Designing an antibody Fv against Rhodocytophaga glyoxalase

Target, glyoxalase from Rhodocytophaga: MSRDSQLLNVRPTLHIDSESALPEEQFQNQTLRPILKLQNDLLLVIFESFLAEKSIHFERLTAFQQRVSIENAIKKDLPVRHTLIGCIMGLLTKAEYETFLANRLAYNKRLTALIISRLTDQLVKAQ

Starting Fv, with each chain numbered sequentially: VH: EVKLLESGGGLVKPGGSLKLSCTASGITISKNEMSWVRQIPEKRLEWVASILQLGFKNYPDSVAGRFTISRDNVRNILYLQMSSLRSEDTALYYCARSFEGGYWGQGTLVTVSS VL: DIVMTQAAFSNPVTLGTSASISCRSTKSLLSRSGKTQLYWYLQKPGQSPQLLIYQLSKLFSGVPNRFSSSGSGTDFTLRISRVEAEDVGVYYCAQGLDPSQTFGGGTKLEIK

Co-folded model of the target and the binder:
Amino acid sequence: MSRDSQLLNVRPTLHIDSESALPEEQFQNQTLRPILKLQNDLLLVIFESFLAEKSIHFERLTAFQQRVSIENAIKKDLPVRHTLIGCIMGLLTKAEYETFLANRLAYNKRLTALIISRLTDQLVKAQ
Amino acid sequence: EVKLLESGGGLVKPGGSLKLSCTASGITISKNEMSWVRQIPEKRLEWVASILQLGFKNYPDSVAGRFTISRDNVRNILYLQMSSLRSEDTALYYCARSFEGGYWGQGTLVTVSS
Amino acid sequence: DIVMTQAAFSNPVTLGTSASISCRSTKSLLSRSGKTQLYWYLQKPGQSPQLLIYQLSKLFSGVPNRFSSSGSGTDFTLRISRVEAEDVGVYYCAQGLDPSQTFGGGTKLEIK
Repeated sequence: MSRDSQLLNVRPTLHIDSESALPEEQFQNQTLRPILKLQNDLLLVIFESFLAEKSIHFERLTAFQQRVSIENAIKKDLPVRHTLIGCIMGLLTKAEYETFLANRLAYNKRLTALIISRLTDQLVKAQ
Repeated sequence: EVKLLESGGGLVKPGGSLKLSCTASGITISKNEMSWVRQIPEKRLEWVASILQLGFKNYPDSVAGRFTISRDNVRNILYLQMSSLRSEDTALYYCARSFEGGYWGQGTLVTVSS
Repeated sequence: DIVMTQAAFSNPVTLGTSASISCRSTKSLLSRSGKTQLYWYLQKPGQSPQLLIYQLSKLFSGVPNRFSSSGSGTDFTLRISRVEAEDVGVYYCAQGLDPSQTFGGGTKLEIK
């Protein structure tokens, strides 16, 4: 069984209405979101390890400060950004990677936003 | 060895302003959560400001809008700018490294009296 | 704010025996990382507070191992085995969970 077939087999099935006309949204919903769900626990561990390495006591931050910290880490801290993005891109098939490269700026922006949203929804405290 | 030394305390009238300084050696202020904590003699400890490694600042409601914590990372100095001072702000003010660091200065006395 | 509650005085103890000091919080101090953010300080007469114990049970550098601390998410106890004269002072618990720091009112250790 090929690498690409194995990667497709391990992904969760998401039931997202993707009757969108936009190819980028279809790729996001059919490819990126399933991989993000598959990798969810690892993304959390990577981010929590980043916090520990920086001696950031995340629970001592307000909800606003927590949100800003996640955004700044993903957008501006190159080592953690590359690790998190790499965890998702490393699970693309060769064809999916070619699709990504064909519109790299747009897909990088979408992936960055999806990672931020996923971490924020799970880590930022209410209120 | 870690040393924290506060200065800038004194007598000031209600409504006045005062700026406290804390010089640090043995630690880098910008790499630590730093706090100001005050104490009326033989009474409770009251936290009044923190500045975190990332530069976020936190204050209790009792001093929010009147006190500002800041730091000079080149000179390794922590500051507390106090304004609109009230008699209830009279206390010994400690500079402290928060959390596991546990280091406190010896305090500088601020007296707010007419 | 998380309120930290202590009795103002411990039961008087004889030198060389053990003492216990209690602290209660209005909210669990167990953080998302699995660490309990409870701190103990000693303020000896005329001195600034000094850290004894951090994150519930970890001894700060230079603190004798006759000090120990345990507890649940809201109820905490500092124990001092073989109390010495130098242990006299006021003991404060504090929480490090919230952005604000809150301290207990302090418990004065008394020697018979």

All structures and binding effects described here are computed predictions, not measurements.

1. Heavy-chain Phe56, in CDR-H2, packs against target Leu61, Gln65 and Val68. Is F56L an improvement or a regression over the parent sequence, the best design so far? Prediction: a regression. No reliable pose emerges, so the new contacts are unknown. Leucine is also hydrophobic, but may lack the broad, flat face that suits this patch.

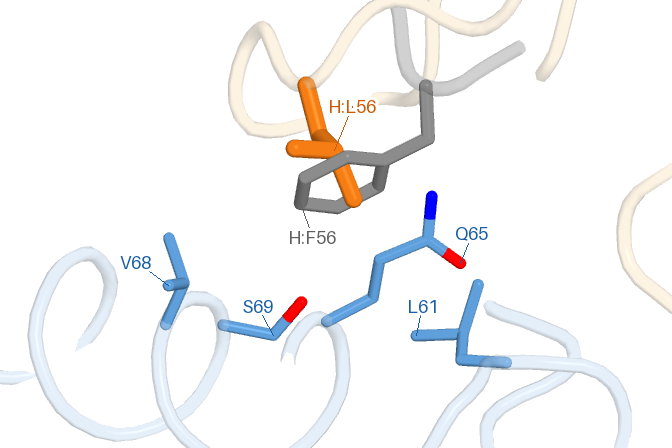
Heavy-chain F56L beside target Leu61, Gln65, Val68 and Ser69, with the old side chain gray, the new one orange and target residues blue. Here and below, any dashes link polar atoms that lie close in one sampled model; the description keeps to bonds found in a majority of the models.

2. Light-chain Gly96, in CDR-L3, hydrogen-bonds through its backbone to target Arg60. Is G96Y an upgrade? Prediction: more of a sidegrade, so the parent stays. Tyrosine keeps the bond, probably because it needs no particular side chain. Light-chain Arg32 loses its hydrogen bond to the target Gln122 backbone.

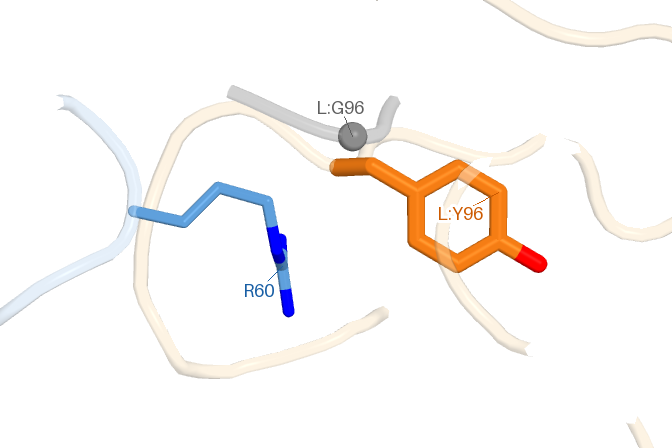
Light-chain G96Y beside target Arg60.

3. Light-chain Ser31, in CDR-L1, only grazes target Glu59. Is S31T likely to hurt the interaction? Prediction: no, it probably stays the same, and the parent is kept. Threonine packs against Glu59, but light-chain Arg32 leaves target Leu123 and light-chain Ser33 loses its backbone bond to Glu59. Gain and losses may cancel.

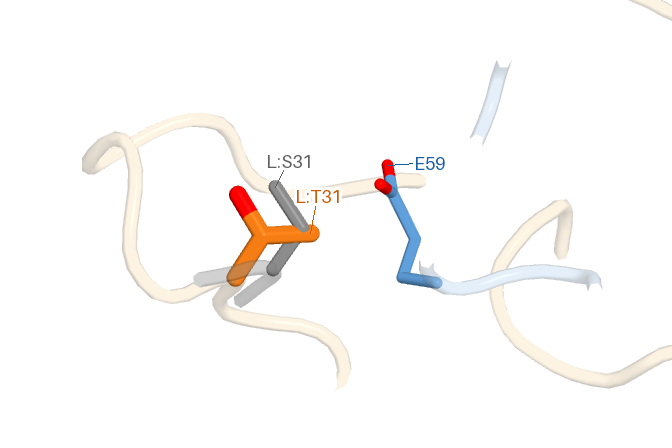
Light-chain S31T beside target Glu59.

4. Light-chain Ser100, in CDR-L3, has no lasting contact with the target. What is the binding outcome of S100R? Prediction: essentially unchanged binding, so Ser100 remains. Arginine finds no steady partner either, which likely explains the result, although neighbouring Pro99 loses its backbone bond to target Arg60.

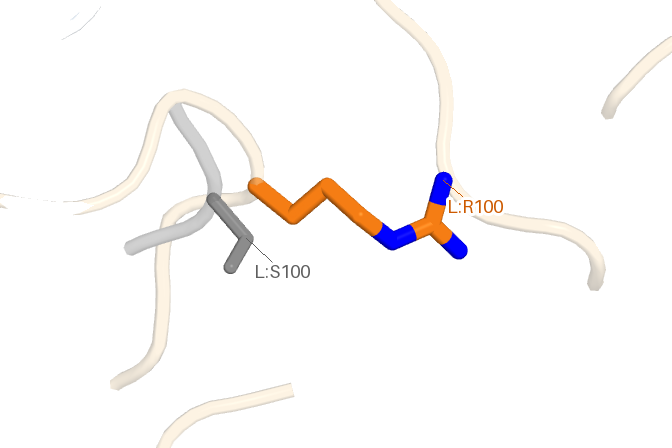
Light-chain S100R, with no target residue close enough to draw.

5. Light-chain Ser31 still sits at the fringe of target Glu59. Is the S31N candidate a poorer binder than the parent sequence? Prediction: no, an equivalent binder, and it is not adopted. Asparagine also just brushes Glu59. The same Arg32 and Ser33 contacts vanish as with threonine, suggesting that they contribute little.

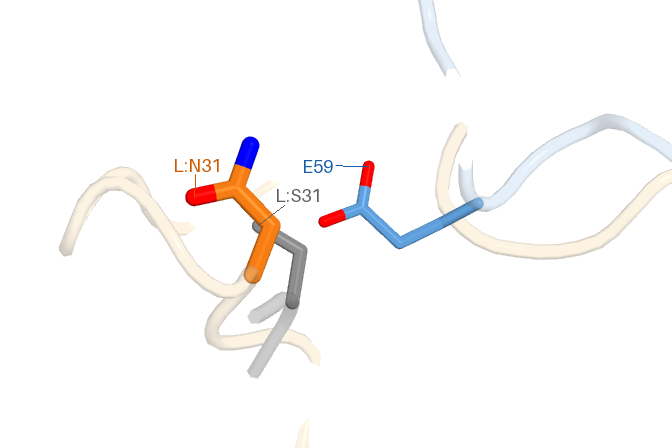
Light-chain S31N beside target Glu59.

6. Heavy-chain Leu52, in CDR-H2, packs against target Leu61, and light-chain Asp98, in CDR-L3, makes a backbone hydrogen bond to target Arg60. Are heavy-chain L52F and light-chain D98G together an improvement or a regression? Prediction: a large improvement, and this candidate becomes the parent sequence. Phe52 lies against both Arg60 and Leu61, while Gly98 keeps the backbone bond. Heavy-chain Glu33, Ser50 and Gln53 gain hydrogen bonds to target His57, Arg60 and the Lys54 backbone, respectively. Heavy-chain Leu54 leaves target Ile56, and light-chain Ser33 and Gly96 lose their backbone bonds. An aromatic ring can stack on arginine, which may help, but this candidate cannot divide the credit between its replacements.

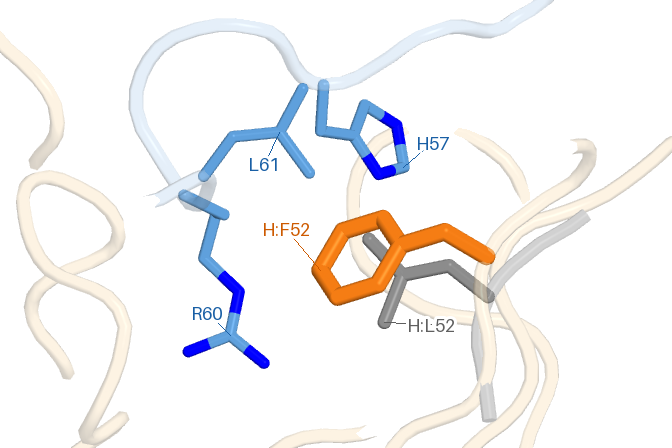
Heavy-chain L52F beside target His57, Arg60 and Leu61.

7. Heavy-chain Phe56 now rests on Gln65 and Val68 in a target helix. Is F56Y an upgrade? Prediction: no, a severe downgrade, so Phe56 stays. As with leucine, the complex has no dependable pose. The added hydroxyl may be crowded or buried without a partner. Together, these replacements suggest a site suited to an unsubstituted aromatic ring.

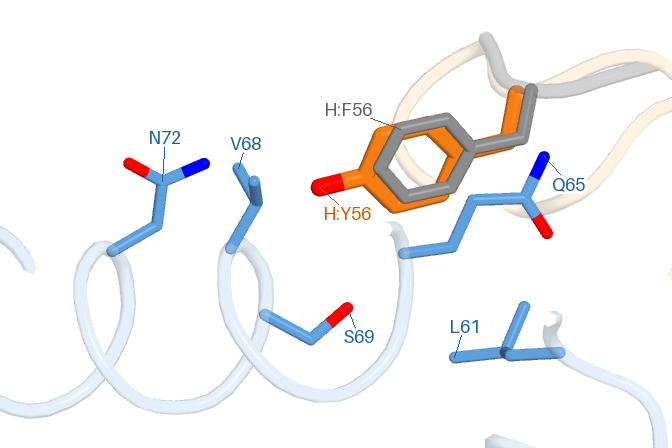
Heavy-chain F56Y beside target Leu61, Gln65, Val68, Ser69 and Asn72.

8. Light-chain Pro99, in CDR-L3, packs against target Thr62 and bonds through its backbone to target Arg60. Is P99V likely to hurt the interaction? Prediction: no, it should help, and Val99 joins the parent sequence. Valine preserves these contacts. Light-chain Ser31 gains a hydrogen bond to target Glu59, and light-chain Leu97 packs there while light-chain Gln37 withdraws. Light-chain Arg32 loses bonds to the backbone of target Asp121 and Val124. Removing proline's ring may let the loop settle better around Glu59.

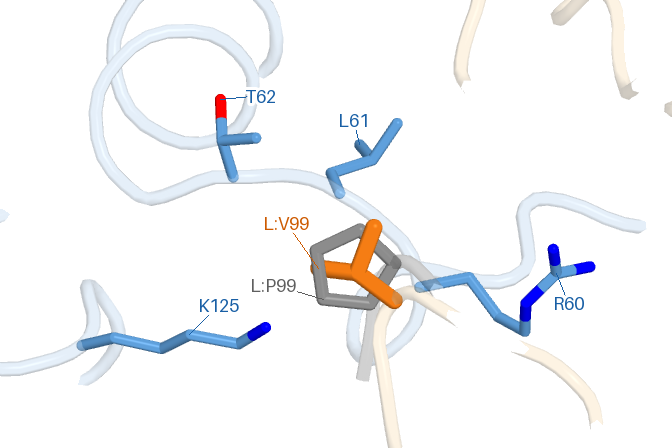
Light-chain P99V beside target Arg60, Leu61, Thr62 and Lys125.

9. Heavy-chain Phe52 covers target Arg60 and Leu61. What is the binding outcome of F52V? Prediction: greatly impaired binding, so Phe52 is retained. Valine reaches only Leu61. Heavy-chain Glu33 and Phe99 lose contact with target His57, and heavy-chain Ser50 with Arg60. Light-chain Ser33 and Gly96 regain their backbone bonds and Val99 packs on Leu61, evidently without compensating. The ring probably supports the surrounding polar network, since neither leucine nor valine here gives the Glu33 bond to His57 or the Ser50 bond to Arg60.

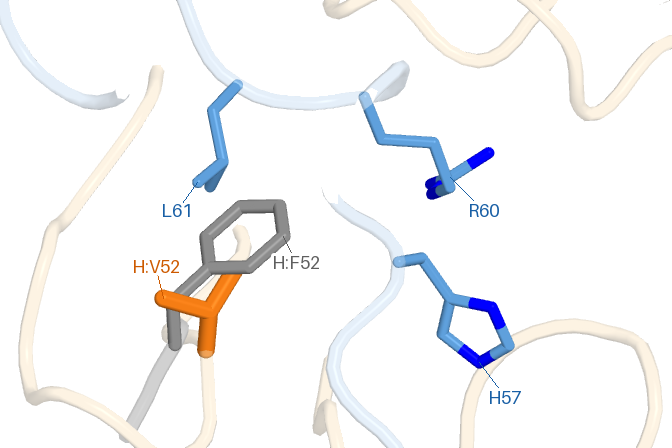
Heavy-chain F52V beside target His57, Arg60 and Leu61.

10. Heavy-chain Glu33, in CDR-H1, forms a salt bridge with target Arg60 and a hydrogen bond with target His57. Is the E33Y candidate a poorer binder? Prediction: yes, a far poorer one, and it is set aside. Tyrosine bonds to the His57 backbone, but the salt bridge disappears and the pose shifts. Heavy-chain Ser50 releases Arg60, which bonds instead to light-chain Gln37 and Tyr39. Heavy-chain Leu54 moves from target Ser69 and Asn72 to Ile56. Neutral partners seem a poor substitute for a negative charge beside this arginine.

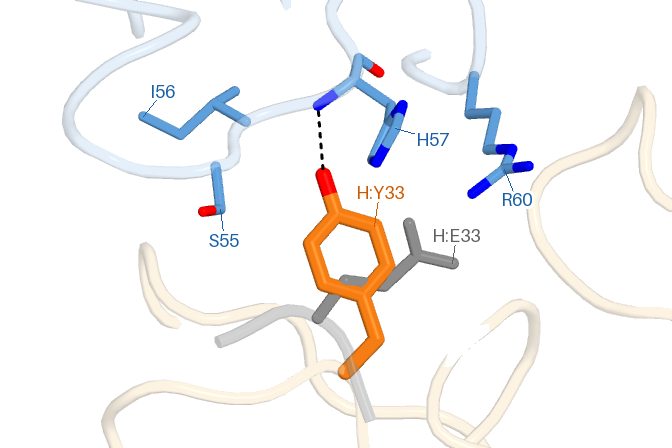
Heavy-chain E33Y beside target Ser55, Ile56, His57 and Arg60.

11. In light-chain CDR-L1, Ser31 packs against and hydrogen-bonds to target Glu59, while Arg32 rests on target Leu123. Are S31R and R32V together an improvement or a regression? Prediction: neither; the candidate performs on par, and the parent stands. Arg31 makes a salt bridge with Glu59 and still packs there, whereas Val32 has no stable contact. The replacements may offset each other, or each may matter little.

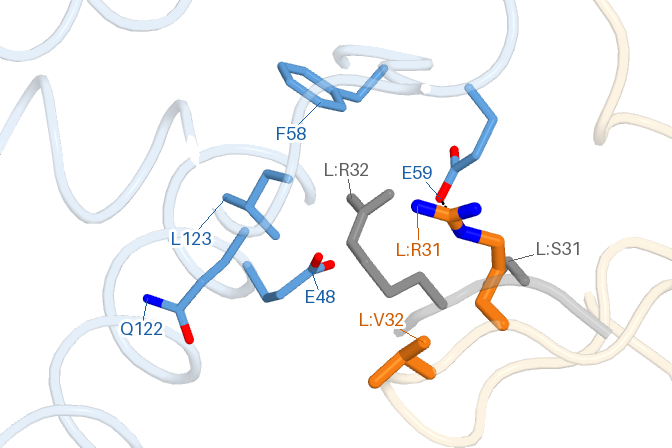
Light-chain S31R and R32V beside target Glu48, Phe58, Glu59, Gln122 and Leu123.

12. Heavy-chain Phe99, in CDR-H3, packs against target His57 and Arg60. Is F99N an upgrade? Prediction: no, a downgrade, leaving the parent in place. Asparagine touches target Ser55 instead, and light-chain Gly98 and Val99 lose their backbone bonds to Arg60. Light-chain Arg32 gains contacts with target Gln122 and Val124. A small polar side chain probably covers His57 less well than a hydrophobic one.

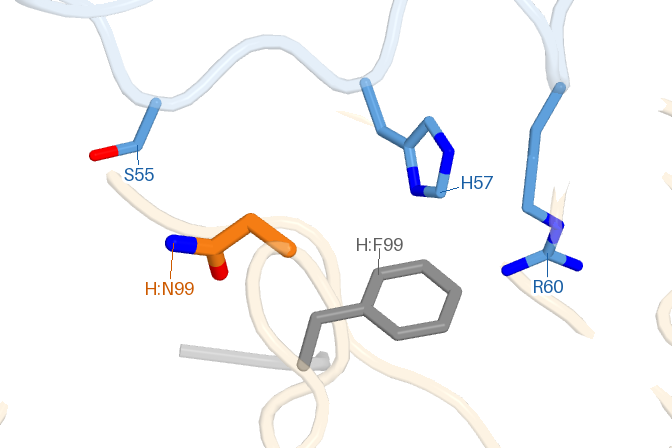
Heavy-chain F99N beside target Ser55, His57 and Arg60.

13. Heavy-chain Gln53, in CDR-H2, hydrogen-bonds to the backbone of target Lys54 and Ser55 and packs against target Ile56. Light-chain Leu97, in CDR-L3, packs against target Glu59. Are heavy-chain Q53E and light-chain L97Y together likely to hurt the interaction? Prediction: yes, badly, so neither is kept. Glu53 makes only glancing contact with Lys54 and Ile56. Tyr97 still packs on Glu59, but light-chain Ser31 loses its bond there. Unlike glutamine, charged glutamate cannot donate hydrogen bonds to backbone carbonyls. That is a plausible cause, though neither replacement is tried alone.

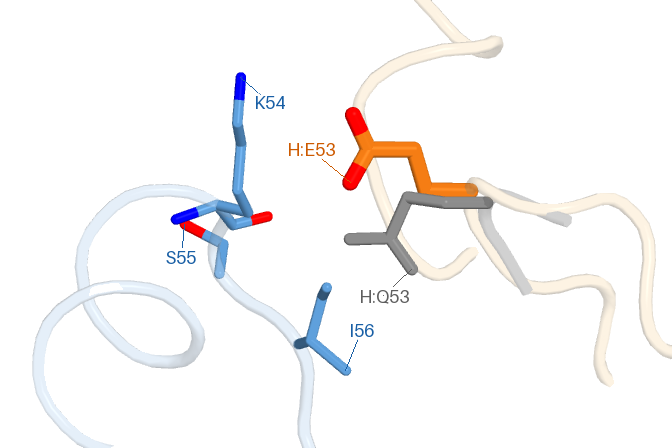
Heavy-chain Q53E beside target Lys54, Ser55 and Ile56.

14. Heavy-chain Lys57, in CDR-H2, scarcely reaches target Gln65. What is the binding outcome of K57G? Prediction: about the same binding, and Lys57 stays. Glycine is just as marginal to Gln65, so the lysine side chain probably adds little to the interface.

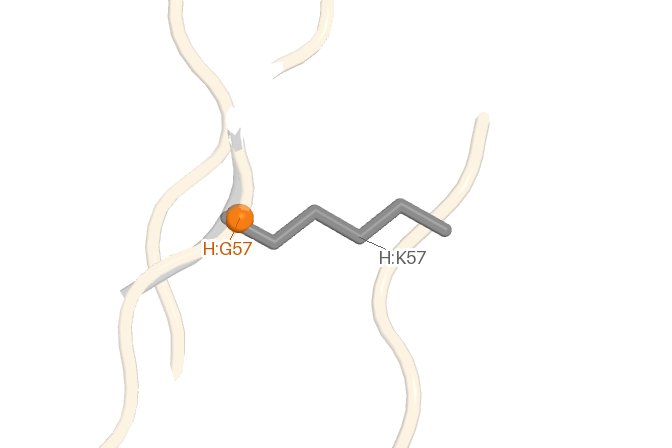
Heavy-chain K57G, with no target residue close enough to draw.

15. Heavy-chain Phe99 still lies against target His57 and Arg60. Is the F99L candidate a poorer binder? Prediction: no, a better one, and it becomes the parent sequence. Leucine keeps the packing on His57 and gives up that on Arg60, so the contacts alone do not explain the gain. Taken with the asparagine result, this suggests that the position needs hydrophobic bulk but no aromatic ring.

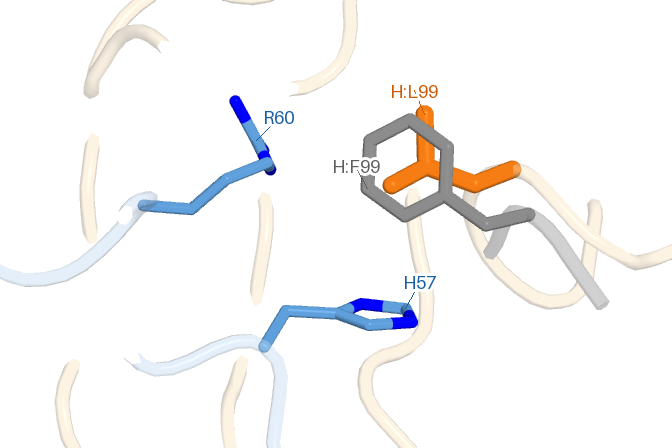
Heavy-chain F99L beside target His57 and Arg60.

16. Light-chain Ser31 packs against target Glu59 in this parent. Is S31K an improvement or a regression? Prediction: neither; it performs on par and is not carried forward. Lysine keeps the packing and adds a salt bridge to Glu59. The cost of shedding water and fixing a flexible side chain may cancel that attraction, consistent with no replacement here having a clear predicted benefit.

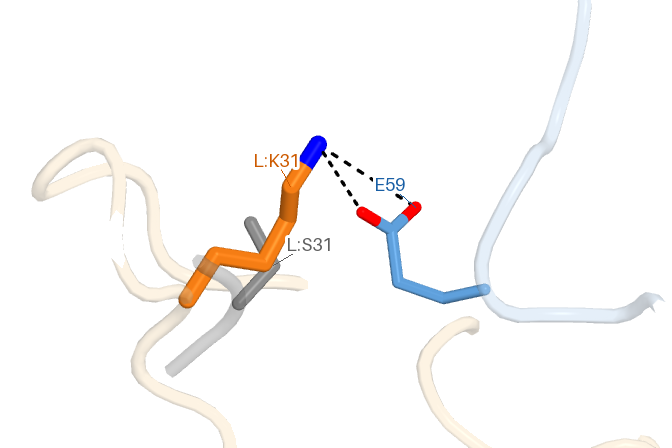
Light-chain S31K beside target Glu59.

The best design is candidate 15, which carries heavy-chain L52F and F99L with light-chain D98G and P99V. It is predicted to bind far better than the starting Fv, and its interface is modelled with confidence.

Final sequence: VH: EVKLLESGGGLVKPGGSLKLSCTASGITISKNEMSWVRQIPEKRLEWVASIFQLGFKNYPDSVAGRFTISRDNVRNILYLQMSSLRSEDTALYYCARSLEGGYWGQGTLVTVSS VL: DIVMTQAAFSNPVTLGTSASISCRSTKSLLSRSGKTQLYWYLQKPGQSPQLLIYQLSKLFSGVPNRFSSSGSGTDFTLRISRVEAEDVGVYYCAQGLGVSQTFGGGTKLEIK

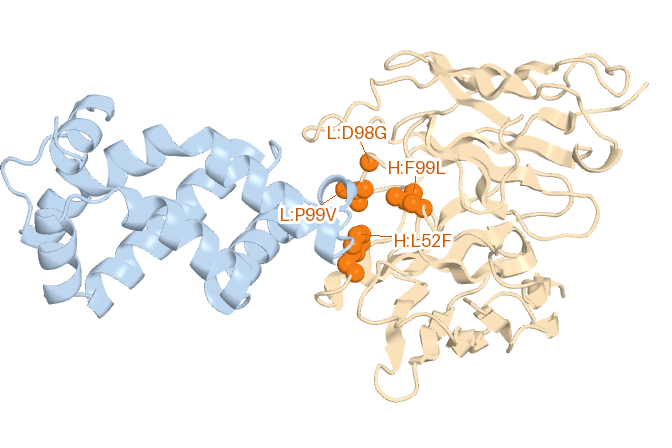
The whole final complex, with the target pale blue, the binder pale orange and side chains that differ from the start as orange spheres.

The predictions favor a binder that surrounds the target loop from His57 to Thr62, especially Arg60. On the heavy chain, they favor acidic Glu33 to pair with Arg60 and aromatic Phe52 to cover Arg60 and Leu61, with Ser50 adding a hydrogen bond. Hydrophobic Leu99 suits target His57, which heavy-chain Glu33 and Glu100 also engage. Heavy-chain Phe56 suits the target helix at Gln65 and Val68, flanked by heavy-chain Leu54 and Asn58. A hydrogen-bond donor such as heavy-chain Gln53 appears to suit the backbone of target Lys54 and Ser55.

On the light chain, the predictions favor backbone bonds from positions 98 and 99 to target Arg60, with valine preferred over proline against target Thr62. Replacements at light-chain 31, 96 and 100 and heavy-chain 57 make little predicted difference, even when they add a salt bridge to target Glu59. The changes to avoid, by these predictions, are heavy-chain F56L, F56Y, F52V, E33Y and F99N, and heavy-chain Q53E combined with light-chain L97Y.